# Reading a Charged and Greasy Surface: Binder Design Against a Panacea-Domain Protein

How does a small protein hold a surface that is greasy and strongly basic at once? Bare hydrophobic side chains can cover the greasy patches but leave the positive charges without partners. Acidic side chains can answer the charges but do little for the grease. A good binder has to place each kind where it is needed.

The target is an antitoxin SocA-like Panacea domain-containing protein from Actinomycetes, and the sequence shown may be one domain of it. The binder is a minibinder of 63 residues. All structures and outcomes here are computed, not measured: a model predicts each interface and judges it, and whether any design really binds is unknown.

Target sequence: MTVSAHDVAAVLRSRLPGLGTKKLHKLLYYCQGHHLATFNEPLFSETISAWNMGPVVGTLWREEKDGIAPADHAELSEAELNTIGYVLSRYGALTGNDLENLTHSETPWQTADRGRRPNMSARIEREWIRDYFRTAGAADIEDEELLDSAAVADWLKDAAERRDRPSIPDNLEELRARLM

Starting binder sequence: KLYDRLSPENKIAFLGHMAKLERMGAKVVAAEEAGESDDLVFTLTEKFKDYADEVIRYFERKL

The predicted pose of the binder on its target:
Amino acid sequence: MTVSAHDVAAVLRSRLPGLGTKKLHKLLYYCQGHHLATFNEPLFSETISAWNMGPVVGTLWREEKDGIAPADHAELSEAELNTIGYVLSRYGALTGNDLENLTHSETPWQTADRGRRPNMSARIEREWIRDYFRTAGAADIEDEELLDSAAVADWLKDAAERRDRPSIPDNLEELRARLM
Amino acid sequence: KLYDRLSPENKIAFLGHMAKLERMGAKVVAAEEAGESDDLVFTLTEKFKDYADEVIRYFERKL
Repeated sequence: MTVSAHDVAAVLRSRLPGLGTKKLHKLLYYCQGHHLATFNEPLFSETISAWNMGPVVGTLWREEKDGIAPADHAELSEAELNTIGYVLSRYGALTGNDLENLTHSETPWQTADRGRRPNMSARIEREWIRDYFRTAGAADIEDEELLDSAAVADWLKDAAERRDRPSIPDNLEELRARLM
Repeated sequence: KLYDRLSPENKIAFLGHMAKLERMGAKVVAAEEAGESDDLVFTLTEKFKDYADEVIRYFERKL
């Protein structure tokens, strides 16, 4: 059974308490890209689109906004979990804004954005993502082992420090109630 | 609550920032009600959240 973007998001949120929506979608993008590069198979079937703030799994965003719960949780394979672990070790310490800026500098988003009308979704072709991560990602293979231990330790420290900070609500009413 | 813990001067400054957050939140609601694209709604929502986070972090340092 192919896992969905919902299944991957659940794992990411379990590993990063308080994970915000922008960072979640950027991590999903990097999970898909590195999985495609490593296995020539998508991690999840949902498409990724270029939006103003970088790559987004648009259907996931809409379903979560509409309160649509995922049907069943699929178990992830060892390979799928390893992809997530690698992405967390490499990118997990970066902010959502850091990741937005990074994705804006990469050809998959840029290519989709060139044909994009303002504020409209444009698909980032899976082939562009795979090809990008195969060339850029291959250059970093030696660094993967070094980054895994050090980056994970740093990420766990950062996650522990953030554990006590509540996430920012999406709307003014909740924000005001929390602050005033 | 953060507001209640602030000095009188910082309460005044905080209310100015809350007024800006109110305007930003109104833009999100207006976009949703107008049926604007998912991308625009996401953009406006994330800008609201980023600013709120900056305000919170700034005033927490004033305690």

In the starting model, two binder helices and a short leading strand of loop lie against the target. The greasy parts of the target's surface include Trp51, Met53, Trp61, Leu172, Leu175 and Leu179. Among them stand Lys22, Arg62, Lys65, Arg116, Arg165 and Arg176. This starting binder is the first baseline, and each candidate is compared with the baseline of its moment.

## The connecting loop and the middle of helix 2

Can a slightly longer polar side chain do the work of a serine? Binder Ser37 sits in the loop just before helix 2, where its side chain hydrogen-bonds to the backbone of the target's Asn119. The candidate is Ser37Asn.

Result: the calculation sees essentially no difference, and the baseline stays. Asn37 makes the same hydrogen bond to Asn119's backbone. Both side chains are small and polar, which probably explains the tie.

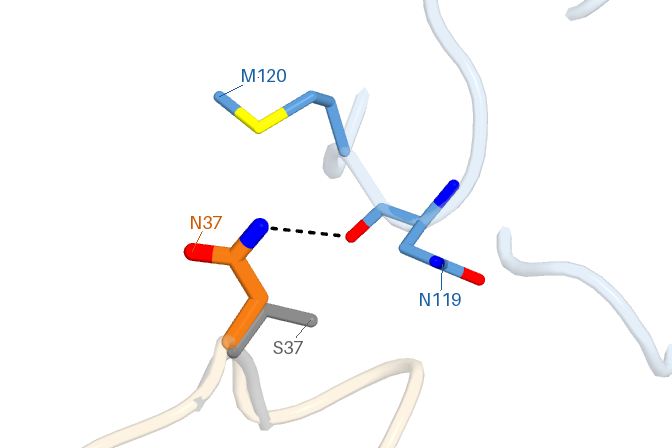
Ser37Asn in close-up, with the old side chain in gray, the new one in orange, and the target's Asn119 and Met120 in blue. Throughout, dashed lines are the polar contacts of just the one model drawn; the discussion ignores those that don't recur across predictions.

What does a helix lose when an acid becomes a proline? Binder Asp50, midway along helix 2, forms a salt bridge with the target's Lys22. The candidate is Asp50Pro.

Result: this is a poorer predicted binder, so the baseline is kept. Pro50 has no steady contact with the target, and packing by binder Leu21, Lys47 and Ala52 is lost too. The missing negative charge opposite Lys22 is a likely cause, though proline can also disturb a helix.

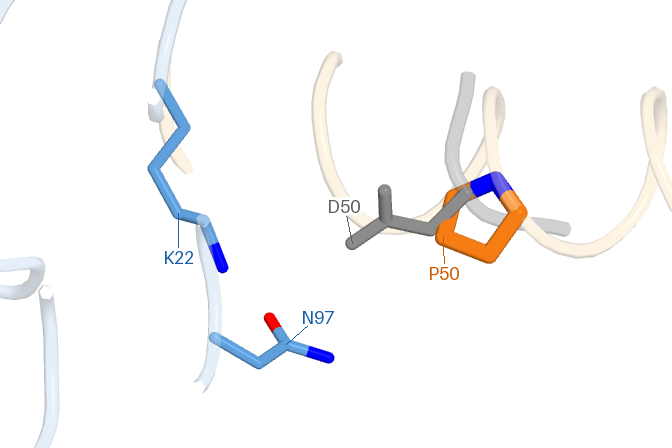
Asp50Pro in close-up, with the target's Lys22 and Asn97.

Is any greasy side chain enough near the tryptophans? Binder Phe42, early in helix 2, packs against the target's Thr21, Lys22, Trp51, Met53 and Trp61. The candidate is Phe42Leu.

Result: the substitution is strongly disfavored by the calculation, and Phe42 remains. The model settles on no arrangement it trusts, so new contacts can't be read. Leucine is still hydrophobic, which suggests that the size or the flat aromatic face of phenylalanine matters here.

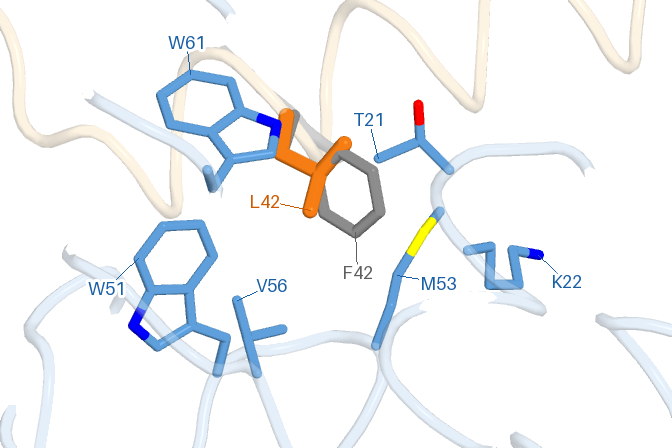
Phe42Leu in close-up, with the target's Thr21, Lys22, Trp51, Met53, Val56 and Trp61.

What if position 50 keeps a charge but reverses its sign? Asp50 still pairs with the target's Lys22 in the baseline. The candidate is Asp50Lys.

Result: the modelled interaction gets weaker, and Asp50 stays. Lys50 makes only a marginal contact with the target's Asn97, and binder Lys49 loses its salt bridge with the target's Asp170. A positive side chain can't pair with Lys22, which fits the result.

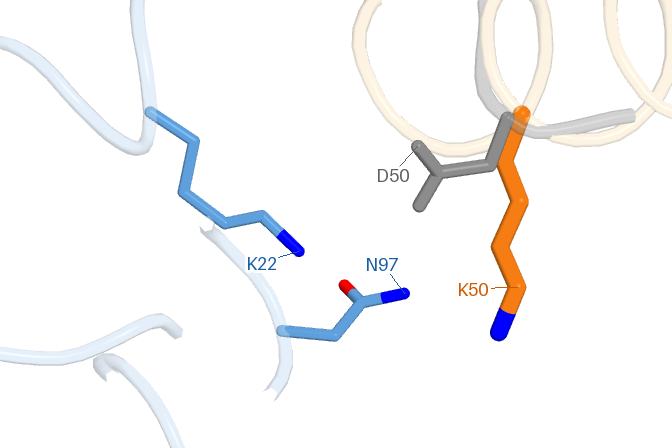
Asp50Lys in close-up, with the target's Lys22 and Asn97.

## The start of helix 2

Here one position is asked several questions. Binder Asp39, at the start of helix 2, packs on the target's Trp51, Asn52 and Asn119. Its side chain also hydrogen-bonds to Asn52's backbone and forms a salt bridge with Arg116. What happens if the charge is inverted? The candidate is Asp39Lys.

Result: predicted affinity decreases sharply, and the baseline is unchanged. No trustworthy placement emerges, so the new contacts are unknown. Lysine would bring a positive charge toward Arg116, a likely source of trouble.

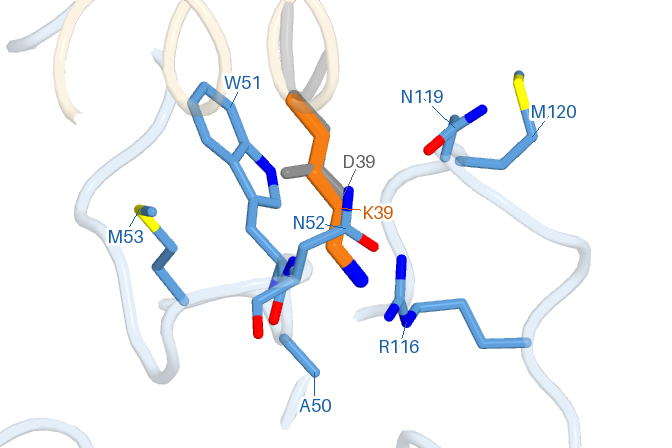
Asp39Lys laid onto the earlier design's pose, with the target's Ala50, Trp51, Asn52, Met53, Arg116, Asn119 and Met120.

Perhaps the problem is repulsion alone. Would a neutral, greasy side chain of similar size be accepted, given that Trp51 is close by? The candidate is Asp39Leu, which gives up the same contacts with Asn52 and Arg116.

Result: it is predicted to bind far more weakly, and Asp39 is retained. Again the model offers no dependable pose. Leucine carries no like charge, so losing the acid itself seems costly.

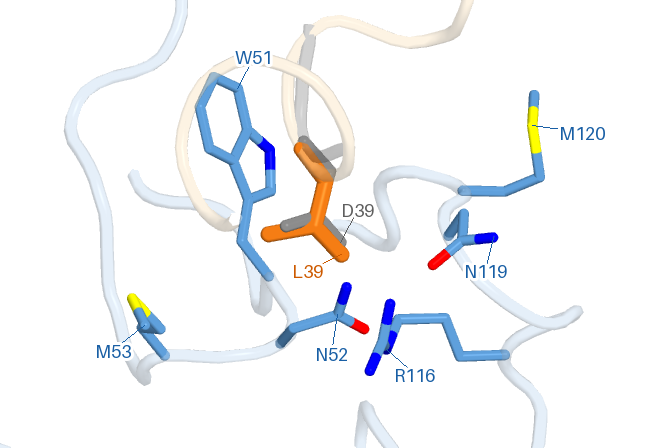
Asp39Leu laid onto the earlier design's pose, with the target's Trp51, Asn52, Met53, Arg116, Asn119 and Met120.

Could an aromatic ring make up for the lost charge by stacking near Trp51? The candidate is Asp39Phe, set against the same baseline aspartate and its polar contacts.

Result: the calculation disfavors this one heavily as well, and the baseline stands. The complex is not placed with confidence. Lysine, leucine and phenylalanine differ in charge, shape and greasiness, but none can supply the negative charge that faces Arg116.

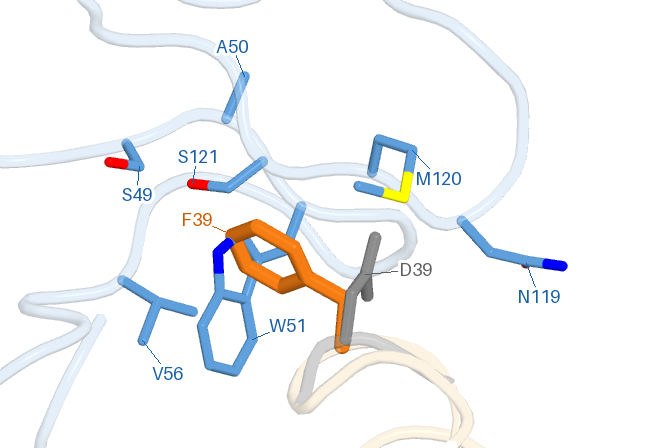
Asp39Phe laid onto the earlier design's pose, with the target's Ser49, Ala50, Trp51, Val56, Asn119, Met120 and Ser121.

## Along both helices

Can a residue that touches nothing on the target still matter? Binder Ile12 lies in helix 1 and has no steady target contact. The candidate is Ile12Pro.

Result: the substitution is favored by the calculation, and Pro12 is carried forward in the new baseline. It has no steady target contact either, and the other listed contacts are unchanged. The contacts therefore don't explain the gain.

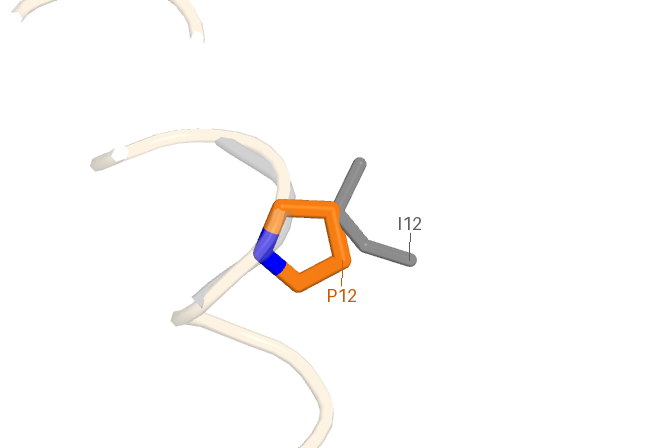
Ile12Pro in close-up, where no target residue is close enough to be drawn.

Does a larger ring help near the end of helix 2? Binder Ile56 packs on the target's Leu179. The candidate is Ile56Phe.

Result: predicted affinity holds level, so Ile56 stays. Phe56 packs on Leu179 as before, while small contacts shift elsewhere, including the loss of binder Lys1's packing on Leu179. Both side chains are hydrophobic and meet the same leucine, which may be why little changes.

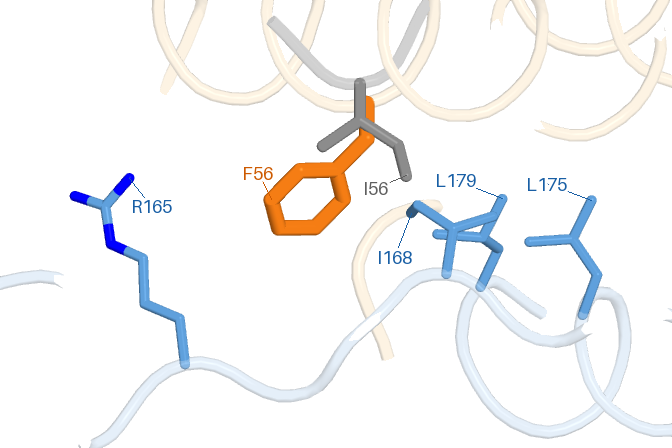
Ile56Phe in close-up, with the target's Arg165, Ile168, Leu175 and Leu179.

Return to binder Phe42, which still packs among the target's Lys22, Trp51, Met53 and Trp61. What if it becomes small and polar? The candidate is Phe42Ser.

Result: this is a much poorer predicted binder, and Phe42 is kept. Ser42 has no steady contact with the target, and binder Lys47 loses its packing on Met53. Serine has neither the bulk nor the greasy surface to replace the ring, and leucine, tried earlier, lacks the ring too.

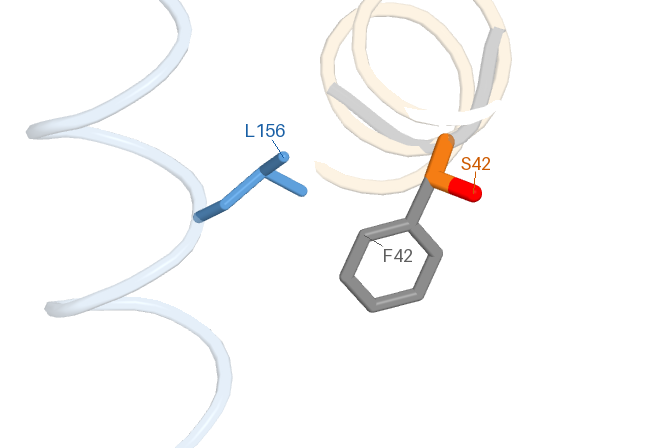
Phe42Ser, with the old binder laid onto the new pose and the target's Leu156 drawn.

Must every side chain that touches a leucine be greasy? Binder Leu21, in helix 1, packs on the target's Leu175. The candidate is Leu21Gln.

Result: the calculation calls it even, and the baseline keeps Leu21. Gln21 still packs on Leu175. The two side chains are similar in size, so glutamine can probably cover much the same surface.

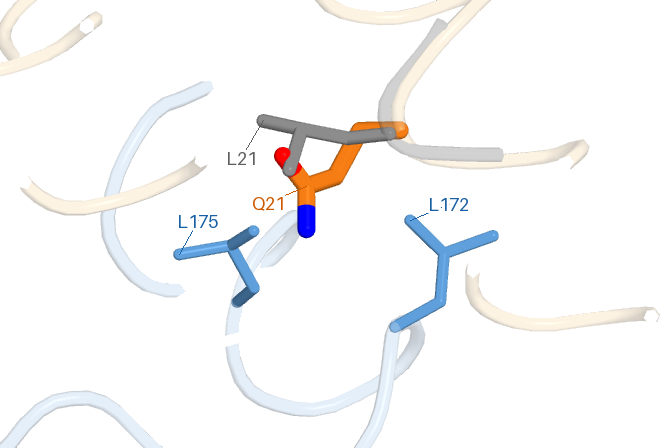
Leu21Gln in close-up, with the target's Leu172 and Leu175.

## Helix 1 against the target's closing helix

Could a broad aromatic side chain reach more of this surface than a slender one? Binder Met18 packs on the target's Arg176 and Met180. The candidate is Met18Trp.

Result: the modelled interaction gets stronger, and Trp18 joins the baseline. It keeps both old contacts and adds Leu172 and Leu175. The likely reason is size: a large, mostly greasy ring system covers more of the leucine patch.

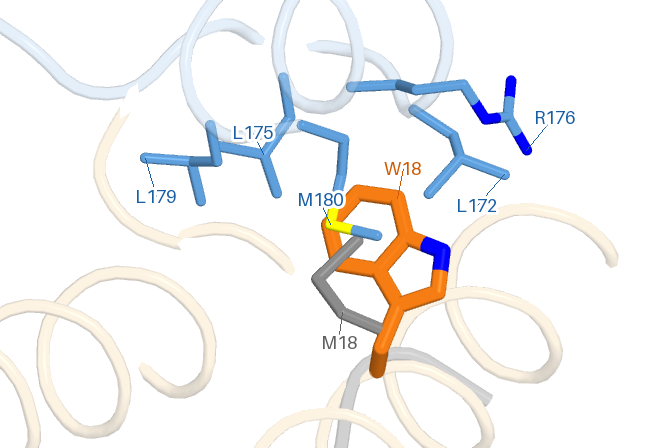
Met18Trp in close-up, with the target's Leu172, Leu175, Arg176, Leu179 and Met180.

What about a position with no side chain to offer? Binder Gly25, further along helix 1, has no steady target contact. The candidate is Gly25Trp.

Result: it is predicted to bind more tightly, and Trp25 enters the baseline. The new side chain packs on the target's Asp170, Asn171 and Leu172, though binder Glu22 gives up its packing on Leu172 and Phe48 its packing on Asp170. The added contact surface probably outweighs those losses.

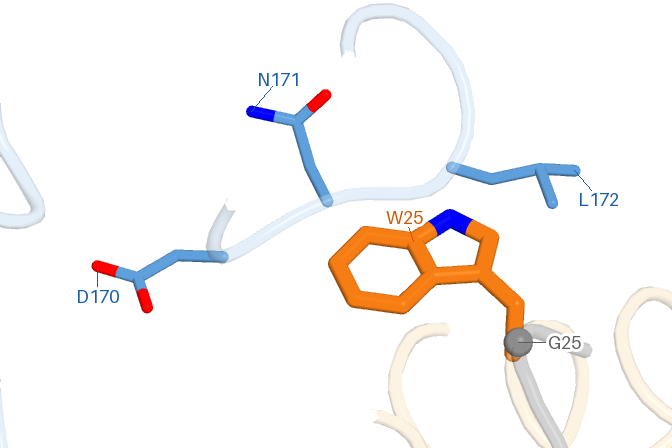
Gly25Trp in close-up, with the target's Asp170, Asn171 and Leu172.

## The later turns of helix 2

Does one added hydroxyl group matter on a ring? Binder Phe48 now packs on the target's Asn171, Leu172 and Leu175. The candidate is Phe48Tyr.

Result: predicted affinity decreases, and Phe48 remains. Tyr48 keeps both leucines but exchanges Asn171 for Arg176, and the binder's first two residues shift their hydrogen bonds along the target's backbone. The extra polar group may sit less easily beside the leucines, but the contacts don't settle the matter.

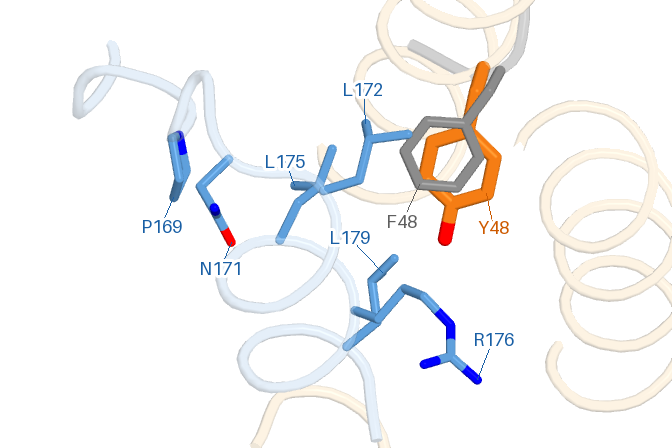
Phe48Tyr in close-up, with the target's Pro169, Asn171, Leu172, Leu175, Arg176 and Leu179.

If an acid is shortened but its charge is kept, does the interface notice? Binder Glu46 packs on the target's Lys22 and Met53, with the like-charged Asp170 nearby. The candidate is Glu46Asp.

Result: no meaningful change is predicted, and Glu46 stays. Asp46 keeps both packing contacts and gains a salt bridge with Lys22, while binder Lys49 loses its packing on Asp170. The gain and the loss may roughly cancel.

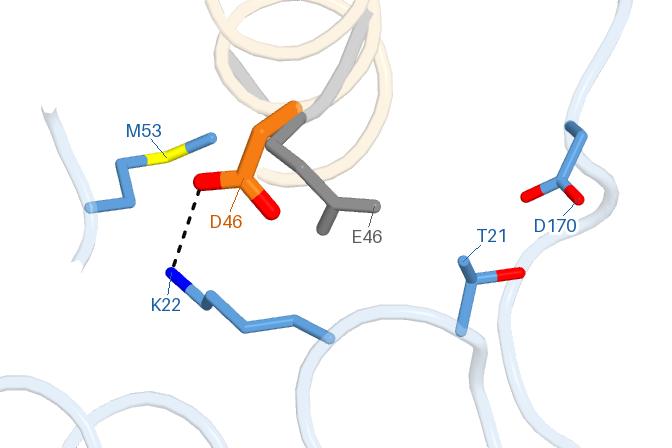
Glu46Asp in close-up, with the target's Thr21, Lys22, Met53 and Asp170.

Is it worth removing a positive charge that faces another? Binder Arg57, late in helix 2, lies close to the target's Arg165. The candidate is Arg57Met.

Result: the computed binding is about the same, and the baseline keeps Arg57. Met57 packs on Arg165 and removes the like-charge pairing. That relief brings no clear predicted benefit, and the contacts don't say why.

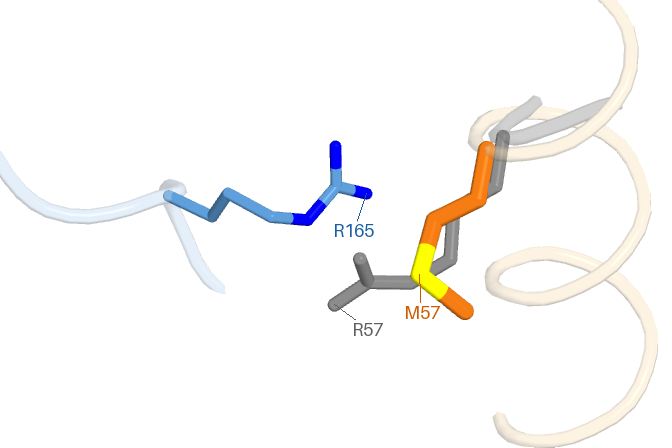
Arg57Met in close-up, with the target's Arg165.

The overall best design is thus the starting binder with Ile12Pro/Met18Trp/Gly25Trp, and it is predicted to bind far more tightly than the start.

Final binder sequence: KLYDRLSPENKPAFLGHWAKLERMWAKVVAAEEAGESDDLVFTLTEKFKDYADEVIRYFERKL

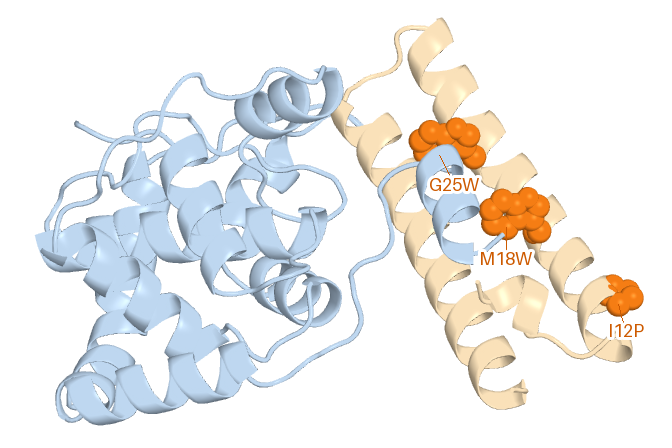
The whole final complex, with the target in pale blue, the binder in pale orange, and the side chains that differ from the start as orange spheres.

## What this target wants from a binder

The predictions favor an acid at binder position 39, facing the target's Arg116 and Asn52; every replacement tried there lacks the negative charge and fares far worse. They favor phenylalanine at position 42, among Trp51, Met53 and Trp61, where neither leucine nor serine is an adequate substitute.

Along the target's closing segment, from Asp170 to Met180, they favor broad aromatic side chains from helix 1: tryptophan at positions 18 and 25. At position 48, phenylalanine is preferred to tyrosine. Aspartate at position 50 is preferred to proline or lysine, but its salt bridge with Lys22 is absent from the final model's contacts, so that explanation stays tentative. The benefit of proline at position 12 is unexplained, and it is no license to put proline elsewhere in a helix.

Positions 21, 37, 46, 56 and 57 tolerate the single changes tried, most of which keep the old contact. What the predictions advise against is removing the acid at 39, giving up the ring at 42, or placing a positive charge opposite the target's basic residues at 39 or 50.